User: The target is the lineage-specific thermal regulator protein.

Target sequence: MPTKRQDSDRVALLQGTLDLLILKTLVLGPHHGQGMARTIQRQSEDAFSVDHGSLYLALQRLEDKGWITGRWGASENNRRARFYTLTRQGRAQLGEKATEWRKLARAIALILGPELGEAD

Starting minibinder: PKYHLKKPEEFMEYLRELGKQGKISEEIVAEFRKWFDSMSQAKKERKLDDFAFFLNMLDENPNQ

Computed backbone of the complex, before any changes:
Amino acid sequence: MPTKRQDSDRVALLQGTLDLLILKTLVLGPHHGQGMARTIQRQSEDAFSVDHGSLYLALQRLEDKGWITGRWGASENNRRARFYTLTRQGRAQLGEKATEWRKLARAIALILGPELGEAD
Amino acid sequence: PKYHLKKPEEFMEYLRELGKQGKISEEIVAEFRKWFDSMSQAKKERKLDDFAFFLNMLDENPNQ
């Protein structure tokens, strides 16, 4: 179980990485923006620090590109919430970004593996 | 809710104040400025409710 860390100790997210995580979150269906940072942090076992400002700005950029759409709806507490859904273009972009990420991760693992306890 | 917007320019004013209070980093505020300045006035007007919602959410749930 990861322990809580100060924000200065957490791994910073690159802008492109946050886009990938947002798109992945929306694959399962619509999600309200207010809770999305917590969802991403929980799913990564708190490895990432996702502030609401960075998240909001990323959501706006993705919507401007047509990769997600936002609409008003009601939250669990019967309050207004902004819900986002993945568009067809967004699904294609998720696939491309995930492929790029997997290639990067594999390449790094190959390089780090030559010393001891080789990876696959 | 604490924030009510009459025009889009107030969004950046309030966001800067939240930055000075440490509720959002100054680096992120600068990114918002670039994004905000890239929008047409018509688009900014259509986002008034979204802007107000974000400011109130940020004020209630800061990232530290």

Model: All structures and binding changes here are computed by a model that assesses predicted interfaces, not measured.

User: What does Trp35→Tyr + Asn61→Phe do to the binder?

Model: It is predicted to diminish binding sharply. Trp35, in binder helix 2, rests against target Tyr56, Leu57 and Gln60, while loop residue Asn61 only grazes target His52. The mutant has no reliable placement, so neither mutation can be singled out.

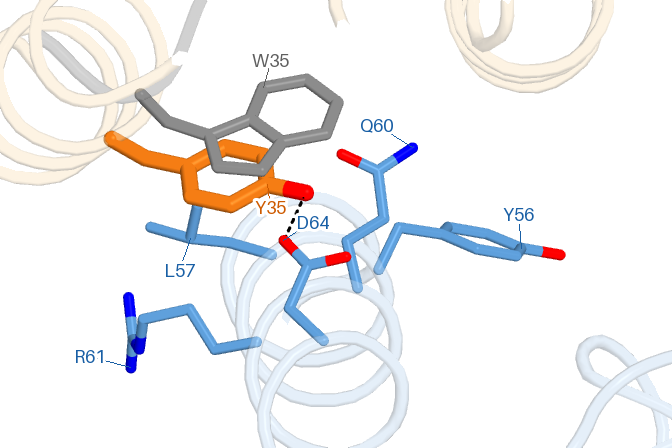
Trp35→Tyr near target Tyr56, Leu57 and Gln60, with the old side chain gray, the new one orange and target residues blue. Dashes in these pictures mark polar contacts in a single prediction; the discussion ignores those that don't recur across predictions.

User: And Phe32→Ile + Asp50→Thr?

Model: The calculation strongly disfavors it and finds no dependable pose. Phe32 in helix 2 covers target Gly53, Tyr56 and Leu57, whereas Asp50 in helix 3 only brushes target Tyr56, Trp72 and Arg82. Branched isoleucine may be a poor substitute for the flat ring.

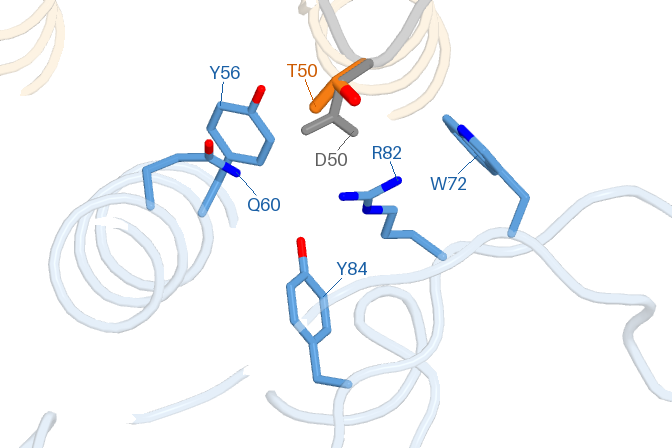
Asp50→Thr, overlaid on the baseline pose, near target Tyr56, Trp72 and Arg82.

User: What about Asp50→Thr + Asn61→Phe?

Model: This too is predicted to diminish binding greatly, leaving the pose uncertain. Both original residues make only glancing contacts, which do not explain so large a loss.

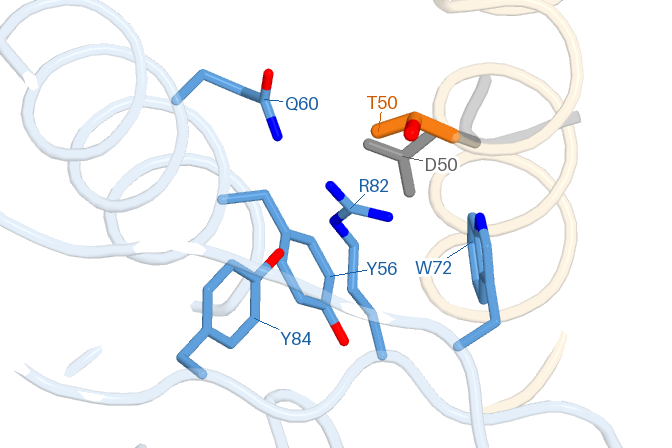
Asp50→Thr beside target Tyr56, Trp72 and Arg82.

User: How does Asp49→Glu + Phe54→Ser fare?

Model: It is heavily disfavored by the calculation. In helix 3, Asp49 skims target Trp72 and Arg80, and Phe54 lies against target His52, Gly53 and Tyr56. No credible pose remains, plausibly because small, polar serine cannot cover that surface.

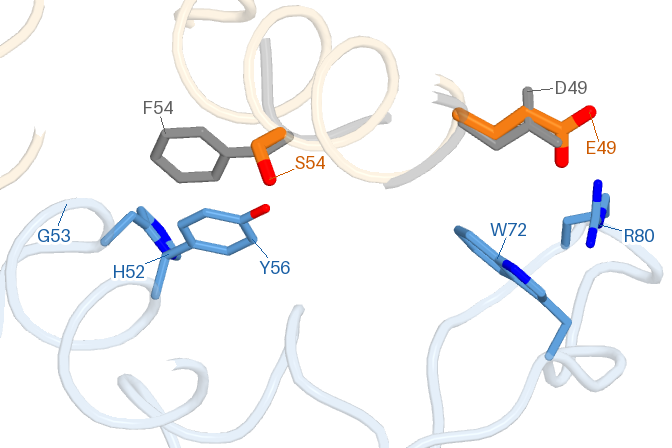
Phe54→Ser + Asp49→Glu, overlaid on the baseline pose, near target His52, Tyr56, Trp72 and Arg80.

User: Phe32→Glu + Asn63→Met?

Model: The pair is predicted to diminish binding severely, and its placement is unreliable. Glutamate would bring a charge to the largely nonpolar patch around target Leu57. Methionine also replaces the polar loop residue that sits against target Asp51 and His52.

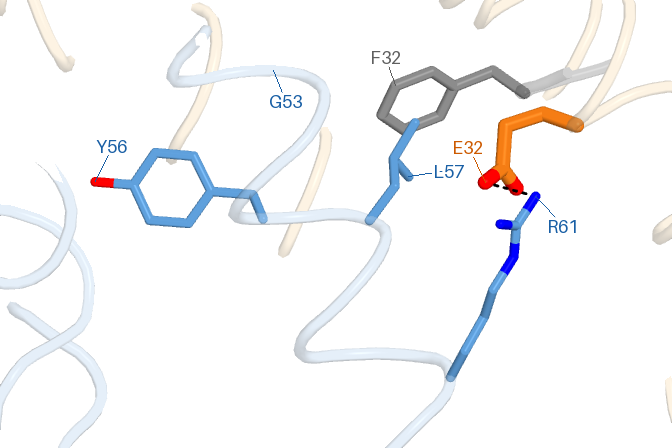
Phe32→Glu near target Gly53, Tyr56 and Leu57.

User: What happens with Ile28→Met + Phe32→Gly?

Model: The calculation disfavors it. In helix 2, Met28 keeps isoleucine's contact with target Gly53, but Gly32 hardly reaches target Leu57. Binder Phe54 moves from target His52 toward Leu57, and the backbone of binder Asp50 hydrogen-bonds to target Tyr56, apparently without making up for the missing ring.

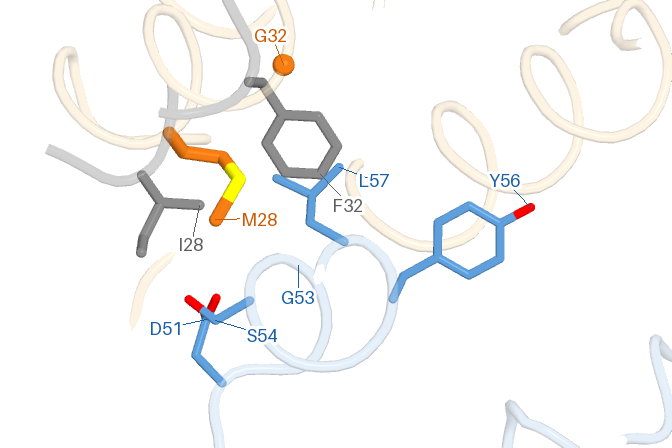
Ile28→Met + Phe32→Gly beside target Gly53, Tyr56 and Leu57.

User: And Leu58→Asn + Asn63→Tyr?

Model: That is predicted to diminish binding by a wide margin. Leu58 in helix 3 lightly touches target His52, and Asn63 nestles against target Asp51 and His52. Lost nonpolar surface or added bulk could be responsible, but the model offers no trustworthy pose to tell from.

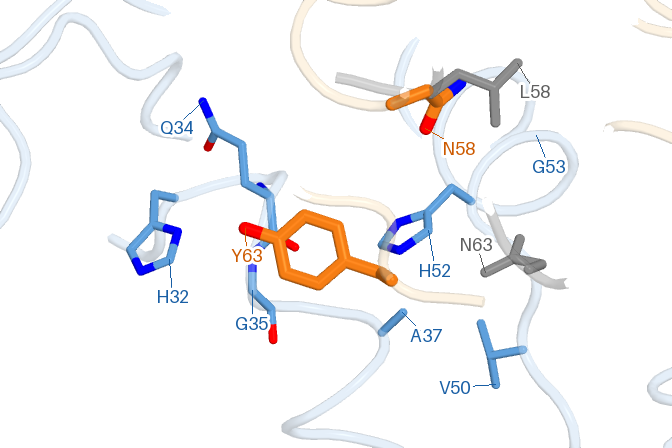
Leu58→Asn + Asn63→Tyr, overlaid on the baseline pose, near target Val50 and His52.

User: What of Phe53→Asn + Phe54→Tyr?

Model: It is strongly disfavored by the calculation, with no settled pose. Phe53 in helix 3 fits against target Gln34, Trp72, Arg80 and Ala81, a surface asparagine probably cannot fill. The hydroxyl added at binder position 54 may contribute too.

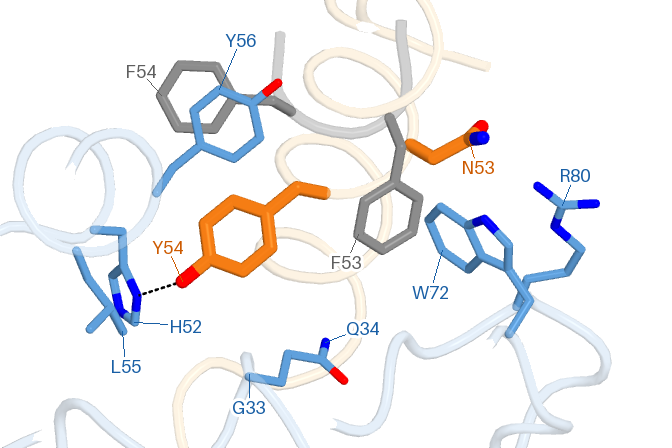
Phe53→Asn + Phe54→Tyr near target Gln34, His52, Tyr56 and Trp72.

User: How about Asp50→Thr + Met57→Glu?

Model: This mutant is predicted to boost binding greatly, and it becomes the baseline. Met57 in helix 3 leans on target His52; Glu57 instead hydrogen-bonds to target Gln34, lies against Tyr56 and forms a salt bridge with Arg79. Thr50 stays in light contact. Binder Glu31 and Lys47 gain salt bridges to target Arg61 and Asp64, respectively, and binder Phe54 trades target His52 and Gly53 for Gln60. Glutamate seems well matched to its polar neighbors, though the two mutations share the credit.

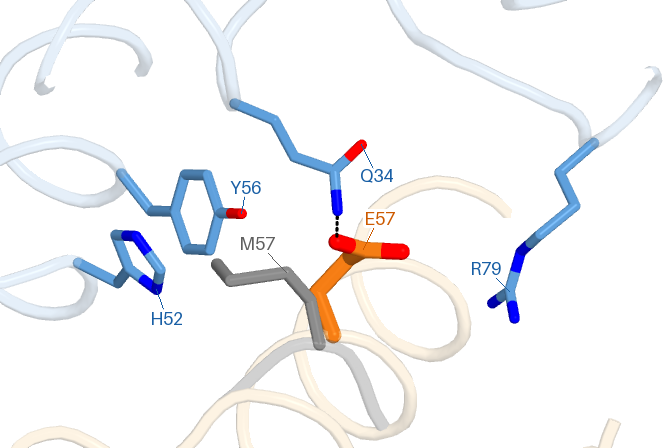
Met57→Glu among target Gln34, His52, Tyr56 and Arg79.

User: From there, what does Ile24→Met + Glu31→Pro do?

Model: The calculation disfavors it heavily and cannot place it reliably. Loop residue Ile24 touches target Gly53. Proline removes Glu31's salt bridge to target Arg61 and, lacking a backbone NH, may distort helix 2.

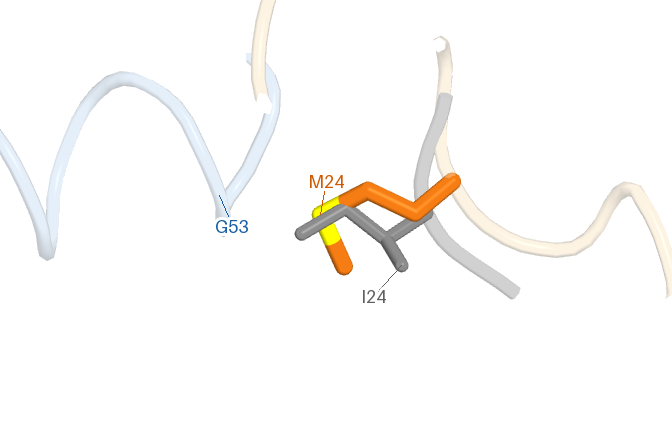
Ile24→Met, overlaid on the baseline pose, beside target Gly53.

User: Lys47→Glu + Phe53→Leu?

Model: Together they are predicted to diminish binding markedly. Lys47 in helix 3 hydrogen-bonds to target Gln60 and pairs with Asp64; glutamate keeps neither interaction, as expected beside another acid. Leu53 retains target Trp72 but loses Ala81, so both mutations may cost something.

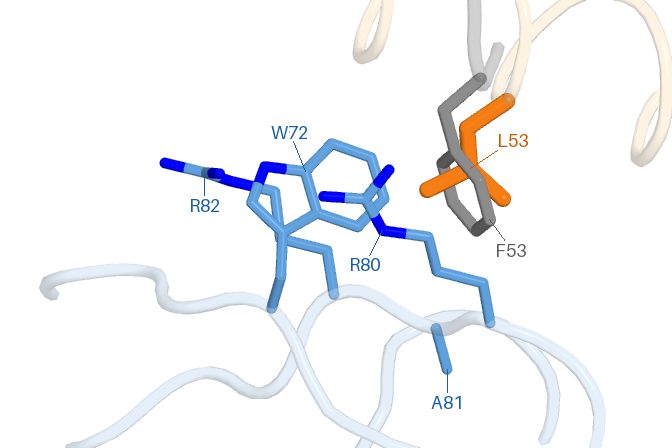
Phe53→Leu near target Trp72 and Ala81.

User: What about Arg16→Glu + Glu57→Met?

Model: It is sharply disfavored by the calculation, and the pose becomes doubtful. Methionine gives up Glu57's polar links to target Gln34 and Arg79. Arg16 in helix 1 has no lasting target contact, which points toward position 57, although reversing a charge could affect the binder's fold.

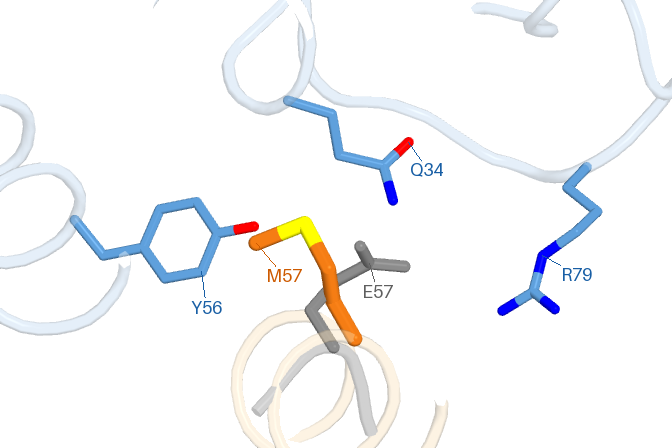
Glu57→Met, overlaid on the baseline pose, near target Gln34, Tyr56 and Arg79.

User: And Phe32→Leu + Phe54→His?

Model: This is predicted to diminish binding substantially. Leu32 keeps target Leu57 and reaches Arg61, but leaves Gly53 and Tyr56. His54 keeps target Tyr56 and swaps Gln60 for a hydrogen bond to Tyr84. The binder shifts, losing its Ile28 contacts and Glu31 salt bridge, and a new bridge from its Lys23 to target Asp51 does not seem to compensate.

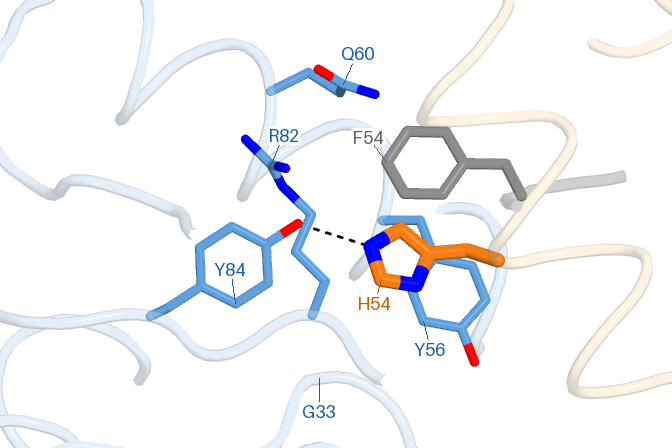
Phe54→His near target Tyr56, Gln60 and Tyr84.

User: How does Trp35→Glu + Glu60→His do?

Model: The calculation disfavors it. Trp35 covers target Leu57 and Gln60 and hydrogen-bonds to Asp64. Glu35 pairs with target Arg61 but sits close to Asp64, where like charges probably repel. In helix 3, His60 loses glutamate's salt bridge to target Arg79, and binder Glu57 loses its own as well.

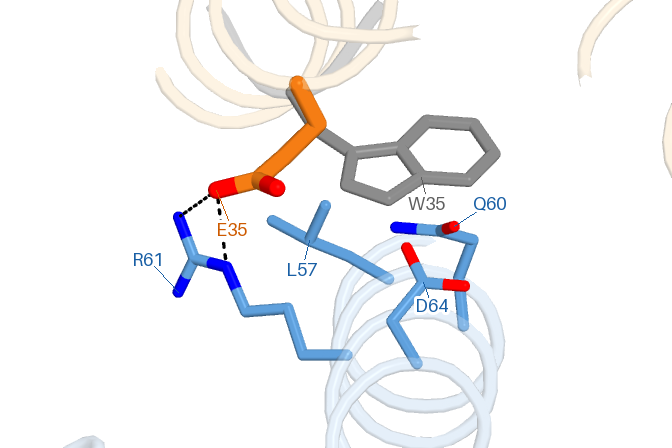
Trp35→Glu among target Leu57, Gln60, Arg61 and Asp64.

User: Phe54→Tyr + Leu58→His?

Model: That is predicted to diminish binding. Tyr54 keeps target Tyr56 but exchanges Gln60 for His52 and Gly53. Leu58 sits snugly against target His52 and Tyr56, whereas His58 just skims His52. Salt bridges to target Arg61 and Arg79 also go, suggesting that this more polar pair seats helix 3 less well.

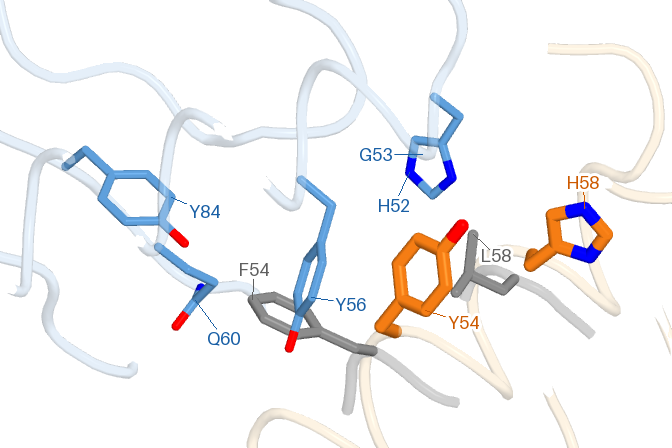
Phe54→Tyr + Leu58→His near target His52, Gly53, Tyr56 and Gln60.

User: What does Glu31→Gln + Trp35→Tyr give?

Model: It is favored by the calculation and becomes the baseline. Gln31 gives up the salt bridge to target Arg61. Tyr35 preserves tryptophan's contacts with target Leu57 and Gln60 and its hydrogen bond to Asp64, and now also lies against Arg61 and Asp64. Binder Thr50 settles onto target Arg82, although binder Glu57 loses its bridge to Arg79. The broader reach of Tyr35 may explain the gain, but it lost out earlier alongside Phe61, so context seems to matter.

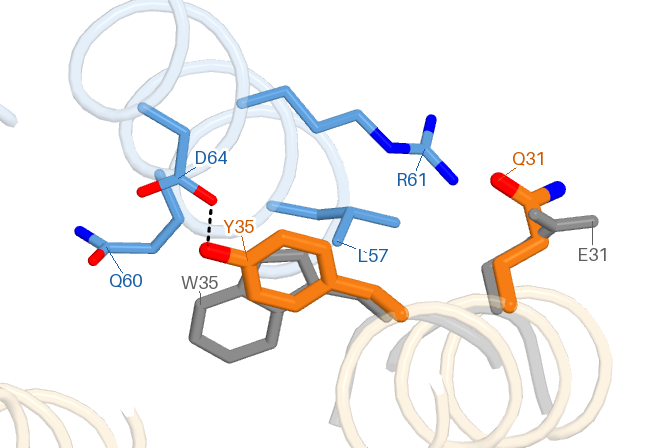
Glu31→Gln + Trp35→Tyr beside target Leu57, Gln60, Arg61 and Asp64.

User: And Phe32→Ile + Asp49→Glu?

Model: This mutant is predicted to diminish binding steeply. The longer Glu49 hydrogen-bonds to target Trp72 and forms a salt bridge with Arg80. However, Ile32 only grazes target Gly53 and Leu57, where phenylalanine presses on Tyr56 and Leu57. Losing that ring is the likelier cause.

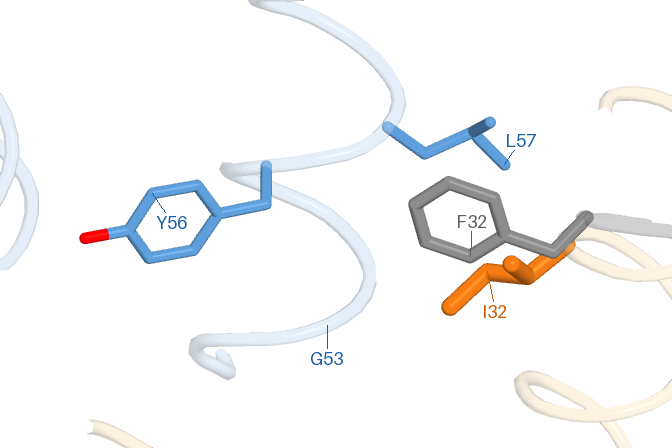
Phe32→Ile near target Gly53, Tyr56 and Leu57.

User: What about Asp49→Glu + Asn61→Phe?

Model: Predicted binding is essentially unchanged, so the baseline stays. Glu49 again reaches target Trp72 and Arg80. Phe61 keeps the backbone hydrogen bond to target His52 and adds contact with Arg79, while binder Thr50 slips off target Arg82. The added contacts bring no net gain.

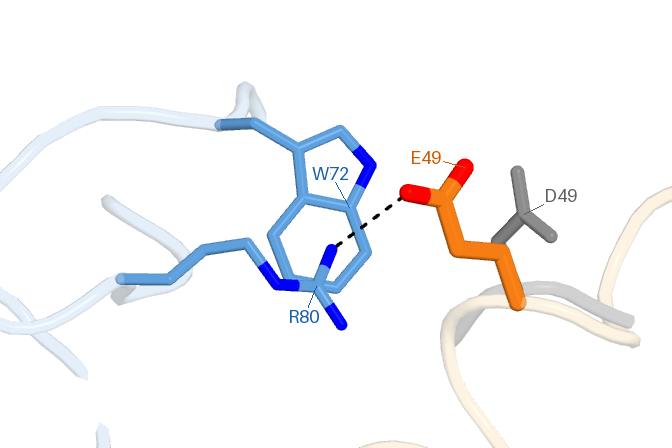
Asp49→Glu beside target Trp72 and Arg80.

User: And Ile28→Met + Asp49→Glu?

Model: The calculation is about neutral on it, and the baseline holds. Met28 keeps target Gly53 and Ser54 and extends to Leu57, and Glu49 engages target Trp72 and Arg80. Binder Ile24 and Thr50 lose their close contacts with target Gly53 and Arg82, perhaps offsetting those gains.

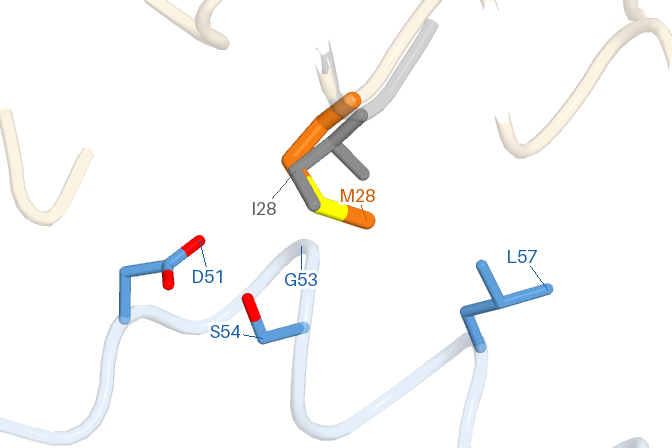
Ile28→Met near target Gly53, Ser54 and Leu57.

User: Which design comes out best overall?

Model: The one carrying Glu31→Gln + Trp35→Tyr + Asp50→Thr + Met57→Glu. It is predicted to boost binding greatly over the start, with a confidently modelled interface.

Its sequence: PKYHLKKPEEFMEYLRELGKQGKISEEIVAQFRKYFDSMSQAKKERKLDTFAFFLNELDENPNQ

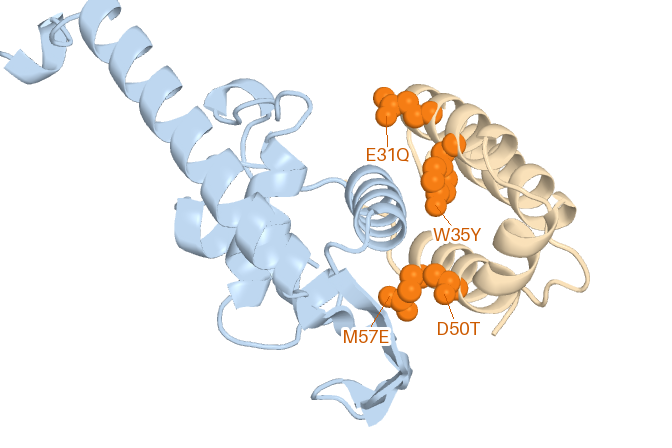
The whole final complex, with the target pale blue, the binder pale orange and side chains that differ from the start as orange spheres.

User: What does this target want from a binder?

Model: The predictions favor an aromatic core on the target's helical surface around Tyr56, Leu57 and Gln60. That means phenylalanine at binder positions 32 and 54, and at 35 a ring that can hydrogen-bond to target Asp64, with tyrosine in the best design. Binder Phe53 covers target Trp72 and Ala81, while nonpolar Ile24, Ile28 and Leu58 cover the stretch from target His52 to Tyr56.

Around that core, they favor complementary polar groups: binder Lys43 and Lys47 toward target Asp64, Glu57 toward target Gln34, Glu60 toward target Arg79, and Asn63 beside target Asp51 and His52. Gln31 and Thr50 belong to the favored pairs, but their separate value is unknown.

The calculation disfavors every mutant that replaces Phe32, Phe53 or Phe54, as well as those with an acid near target Asp64 or a proline within helix 2. Binder positions 28, 49 and 61 can tolerate change in the best design, without predicted benefit. Since all mutations come in pairs, these preferences for single positions remain inferences.